# Fitting a helical minibinder to an ASCH domain

The target was an ASCH domain-containing protein from an unclassified Okeania, and the binder was a 66-residue helical miniprotein.

Target sequence: MISKSEIVRQLASNIDVEQLADNNIHIAVMQNPYLNFVLDGSKTVESRLSKTRIDPYKKAITGDFILFKQSGGPIVAIAKIVNCWYYENLDYTDILWLKAKFNSLVLGSDDYWKKKHSAKYASFFLLSAVTKIQPIVIHKSDGRAWVVL

Starting design: VSDQEIAEILDIALKAVLKAIREIEDNPEAKENEEYKQAYEILKKIAAILTPLLQKMNKKVFAEQQ

Co-folded model of the target and the binder:
Amino acid sequence: MISKSEIVRQLASNIDVEQLADNNIHIAVMQNPYLNFVLDGSKTVESRLSKTRIDPYKKAITGDFILFKQSGGPIVAIAKIVNCWYYENLDYTDILWLKAKFNSLVLGSDDYWKKKHSAKYASFFLLSAVTKIQPIVIHKSDGRAWVVL
Amino acid sequence: VSDQEIAEILDIALKAVLKAIREIEDNPEAKENEEYKQAYEILKKIAAILTPLLQKMNKKVFAEQQ
């Protein structure tokens, strides 16, 4: 079970938690190289594509925060969402179009986009400057790649 | 005209070109029609030109929003 209050408490040693306000906080599970691209500032758009309607599709708004978690590891960074785009009813030409539109900031490989070729839902989030934080270890027993706290 | 307006126009153009490519690919009579073959090859070239231009423009526009 993931405790929002415990995560906020640990965040307080790194940031002014009053800035979190009433916005939602999300946990995005990341693999390399994409986590490293977020951390170094070259990847400024986070993308989530899926065949079914699952989180984060239409669950985040501007002002929400994303906590970036290493797959199999801790939360290591936070960013604010400064813009959101959601797309549905996608076909393969839409995927090609979305790649053209976003990939200069998503930094997905050709293999990433090939694996997403049959997606029907897409979410894109423009990130504020990422803040690295002292790692926060959480116990996550499910396989979900995105958690809304 | 703004960078955002140009990017939006390029988005619309690329989407239309990709749709036309698909419609030719889905047409079994297109394989035997020289005009459709020529249109198909031209559209693919247009998509190849528009894609990197749109990527560059969107990078600029999104950086301005950050």

The binder lay against the target with its first and third helices. Helix 1 ran past the target's Y92, T93, L96 and W97, with binder D11, K15 and L18 gathered around the tryptophan. Helix 3 crossed the target's A100, K101, F102, S104 and L105, and the binder's tail reached the strands carrying N83, W85 and L127. All structures and effects on binding described here came from calculation, not experiment.

## 1. Q66→N

The binder's last residue, Q66, rested on target T44 and hydrogen-bonded to the backbone of L127. Shortening it to asparagine lowered the predicted affinity. The variant had no reliable pose, so it is only an inference that the amide needed glutamine's extra reach.

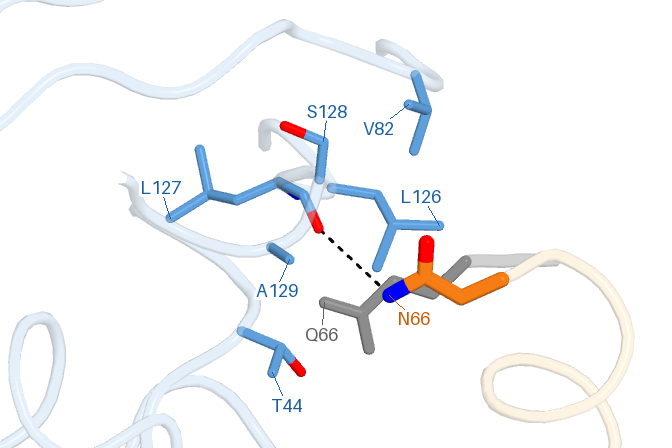
Q66→N near target T44, L126 and L127, with the old side chain gray, the new one orange and target residues blue. Here and below, any dashes link polar atoms that lie close in one sampled model; the discussion ignores those that don't recur across predictions.

## 2. E25→Q

In helix 1, E25 hydrogen-bonded to target Y92. The glutamine variant ranked about level with the parent sequence and was not kept. Q25 made no persistent target contact, suggesting that this peripheral bond contributed little.

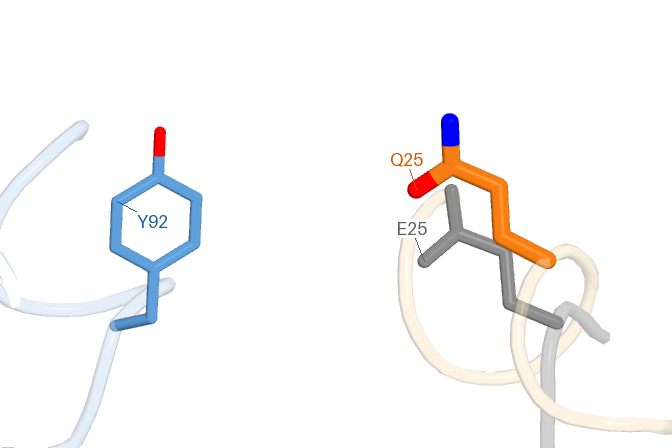
E25→Q beside target Y92.

## 3. Q55→G

Q55, in helix 3, lay against target A100 while its backbone hydrogen-bonded to S104. The glycine variant ranked far higher and became the parent sequence.

G55 kept the S104 bond and added a backbone-to-backbone hydrogen bond with A100. Binder L54 also gained contact with K101, and D11 now bonded to W97 through its side chain rather than its backbone. Glycine usually costs helix stability, but here removing the side chain probably let the two helices approach more closely.

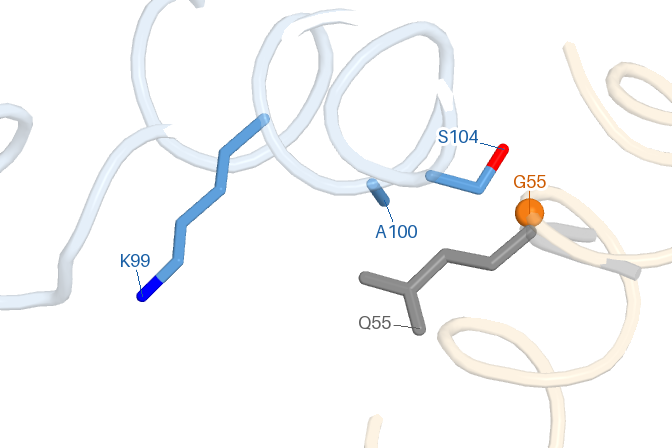
Q55→G near target K99, A100 and S104.

## 4. L54→F

Next door, L54 touched target A100 and K101. Phenylalanine left the predicted affinity essentially unchanged, and leucine stayed. The ring kept both partners and reached W97, and further contacts appeared elsewhere, including binder L14 on W97. A busier interface was evidently no better by itself.

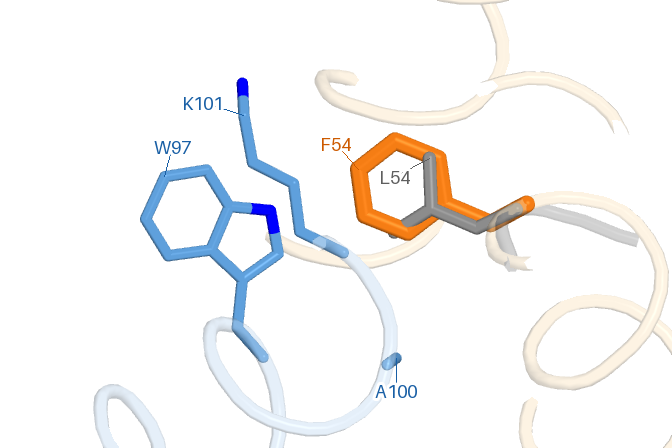
L54→F among target W97, A100 and K101.

## 5. Q65→S

Near the end of helix 3, Q65 hydrogen-bonded to target N83 and leaned on L126. The calculation strongly disfavored serine. S65 only grazed V82 and L126, and was probably too short to supply either the bond or the packing that glutamine had offered.

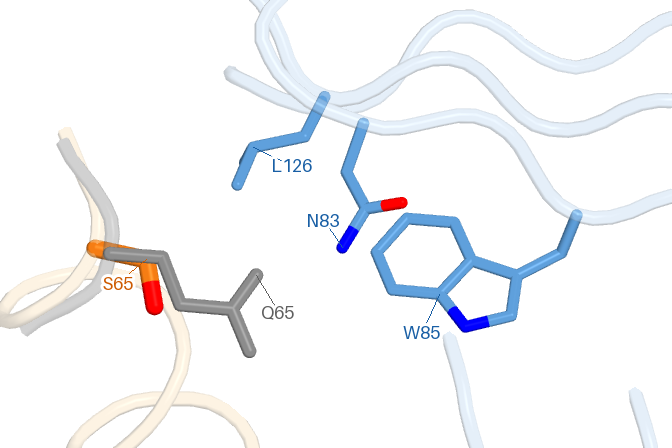
Q65→S near target N83, W85 and L126.

## 6. D11→I and L18→I

Both edits fell in helix 1. D11 packed against and hydrogen-bonded to target W97 and formed a salt bridge with K101, while L18 sat against L96 and W97. The double variant ranked far lower, and no trustworthy pose emerged. Lost polar bonds or two β-branched residues in a helix could have been responsible, but the edits could not be separated.

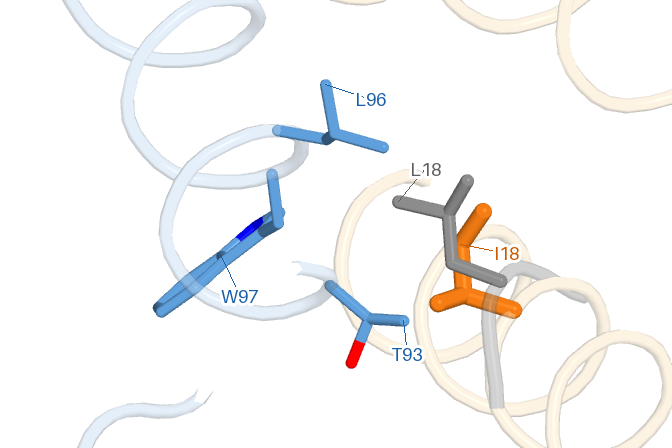
L18→I near target T93, L96 and W97, with the variant overlaid on the parent sequence's pose.

## 7. K15→G

Binder K15 lay against target W97. With glycine there, predicted affinity fell sharply. G15 scarcely reached the indole, so the likely loss was lysine's long aliphatic stem covering the ring, perhaps compounded by a less stable helix.

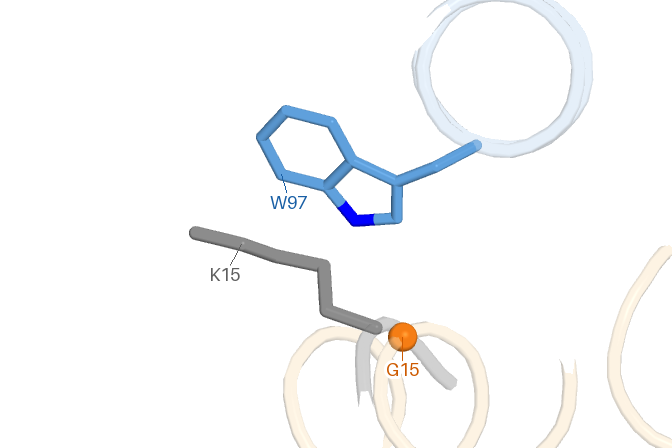
K15→G beside target W97.

## 8. T51→V

T51, in helix 3, touched target A100. Valine, which keeps the shape but trades the hydroxyl for a methyl, underperformed by a wide margin in silico. V51 still touched A100, and binder L14 gained contact with W97, so the contacts did not explain the drop. The hydroxyl may have mattered.

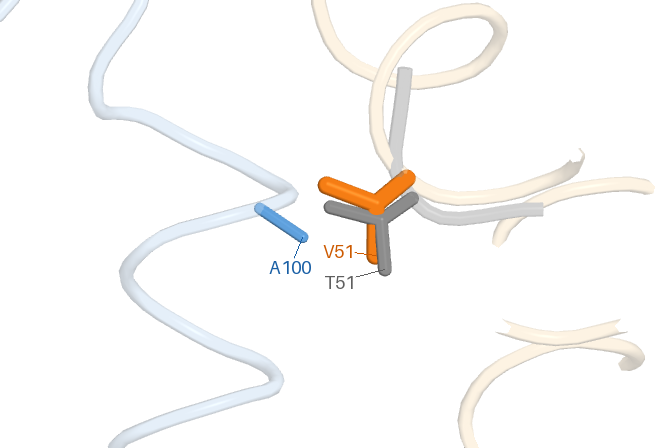
T51→V beside target A100.

## 9. L18→A

This edit took L18, the helix 1 contact with target L96 and W97, down to alanine. The variant ranked far below the parent sequence and could not be placed with confidence. Alanine suits helices well, so lost hydrophobic packing was the more plausible cause.

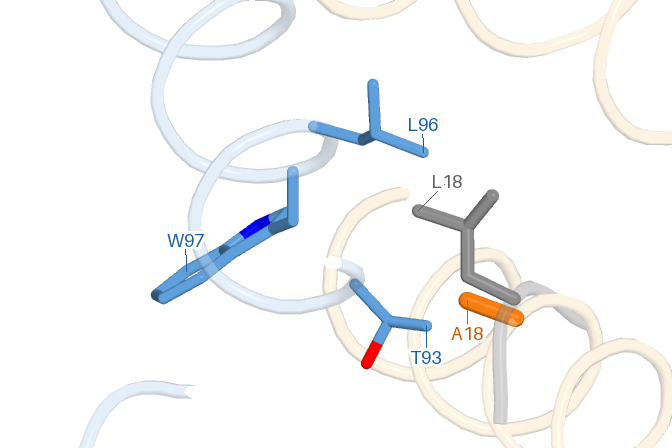
L18→A near target T93, L96 and W97, with the variant overlaid on the parent sequence's pose.

## 10. L18→V

Valine put a shorter, β-branched side chain where L18 had met target L96 and W97. Predicted affinity was again much lower, and the pose uncertain. Hydrophobic character alone seemed insufficient without leucine's reach.

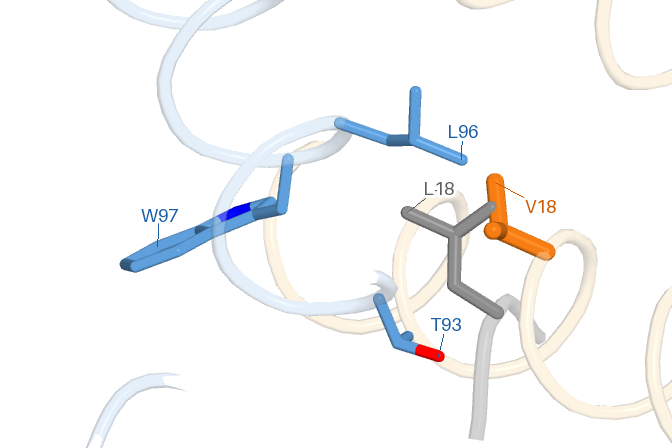
L18→V near target T93, L96 and W97.

## 11. L18→M

Methionine replaced the same leucine, on target L96 and W97, with a longer, flexible chain. It was disfavored, though less severely than alanine or valine. M18 kept L96 but lost W97, and new contacts from binder L14 to W97 and R22 to D91 did not compensate. Leucine's forked end apparently suited the job of touching both residues at once.

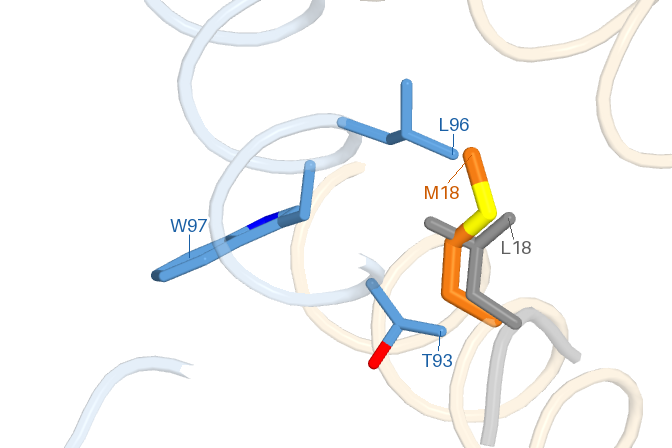
M18, from the edit L18→M, near target T93, L96 and W97.

## 12. N58→F

In the parent sequence, N58 of helix 3 now only brushed target K101. The phenylalanine variant outperformed it in silico and was carried forward.

F58 packed against W85, F102, L105 and K101, probably filling a hydrophobic patch that the small polar asparagine had left unused. Binder L54 lost contact with A100, and F62 gave up F102 and L105, as though the new ring had taken over part of its role.

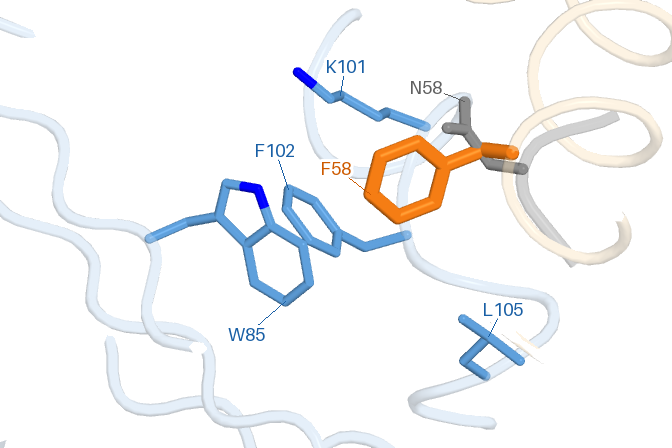
N58→F among target W85, K101, F102 and L105.

## 13. F62→V

One turn along, F62 now touched target W85 and L126. Valine raised the predicted affinity and joined the parent sequence. V62 kept both partners and recovered L105, although binder K59 lost S104 and Q66 lost T44. With F58 occupying the patch, a compact neighbor probably fitted better than a second ring.

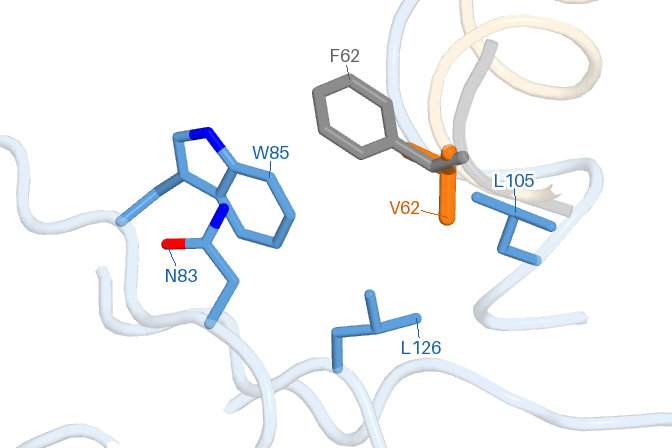
F62→V near target N83, W85, L105 and L126.

## 14. G55→Q and F58→L

G55 shared a backbone hydrogen bond with target A100, and F58 contacted W85, K101, F102 and L105. Restoring glutamine at the first and placing leucine at the second gave a lower-ranking variant.

Q55 bonded to the A100 backbone through its side chain and rested on S104, while L58 no longer reached W85. Binder Q65 gained L126, but helix 1 lost its L18 contact with L96 and its R22 contact with T93. Either renewed bulk at 55 or the missing ring at 58 could have been the cause.

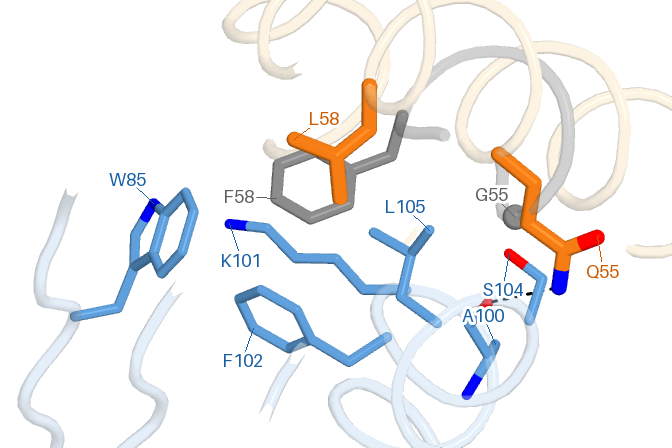
G55→Q and F58→L near target W85, A100, K101, F102, S104 and L105.

## 15. L54→F

L54, touching target A100 and K101, was again changed to phenylalanine, now alongside F58 and V62. This time the calculation disfavored it. The ring reached W97 as before, but the backbone bond between binder G55 and A100 disappeared. In this setting the extra bulk may have held the helices apart, a reminder that an edit's effect depends on its neighbors.

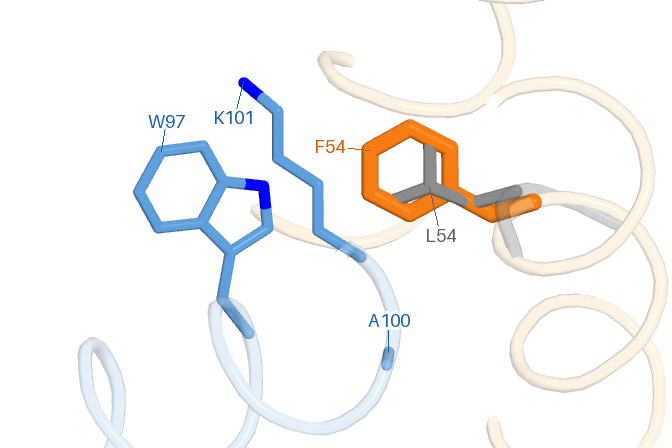
L54→F near target W97, A100 and K101.

## 16. D11→G and T51→S

D11 packed against and hydrogen-bonded to target W97 and paired with K101, while T51 touched A100. With both trimmed, the variant ranked higher and became the parent sequence.

G11 bonded to W97 through its backbone, the salt bridge was gone, and S51 barely met A100. Binder R22 also lost T93. Smaller side chains may have allowed closer seating, and serine kept the hydroxyl that valine had lacked, but neither edit could be credited alone.

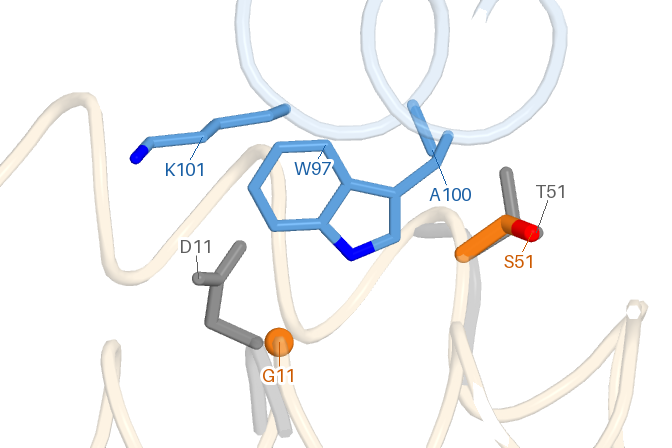
D11→G and T51→S near target W97, A100 and K101.

## The resulting design

The best design carried D11→G, T51→S, Q55→G, N58→F and F62→V. It ranked far above the start, and its interface was predicted with confidence.

Final sequence: VSDQEIAEILGIALKAVLKAIREIEDNPEAKENEEYKQAYEILKKIAAILSPLLGKMFKKVVAEQQ

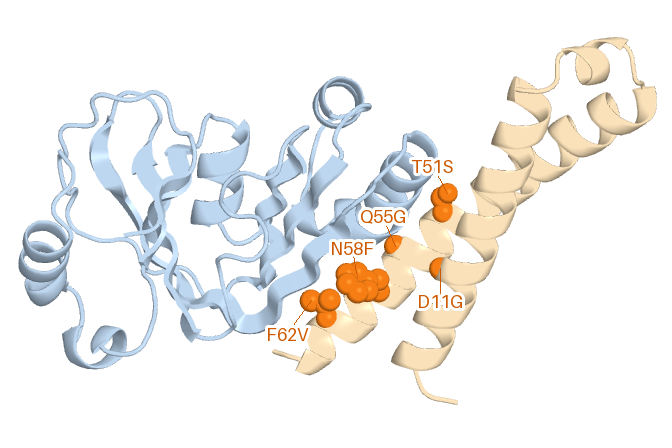
The final complex, with the target pale blue, the binder pale orange and side chains that differ from the start as orange spheres.

## What this target wants from a binder

On helix 1, the predictions favored hydrophobic cover for target W97 from binder L14, the stem of K15 and L18. Position 18, which also met L96, preferred leucine to alanine, valine or methionine, and glycine at 15 was costly. The salt bridge from D11 and the hydrogen bond from E25 appeared dispensable.

On helix 3, they favored glycine at 55, close to target A100 and S104, with leucine rather than a ring beside it at 54. Position 58 suited an aromatic side chain against W85, K101, F102 and L105, accompanied by a compact valine at 62. Glycine at 11 and serine at 51 were favored as a pair, whereas valine at 51 was strongly disfavored.

At the tail, the calculation preferred glutamines at 65 and 66, long enough to hydrogen-bond to target N83 and the L127 backbone, and penalized shortening either.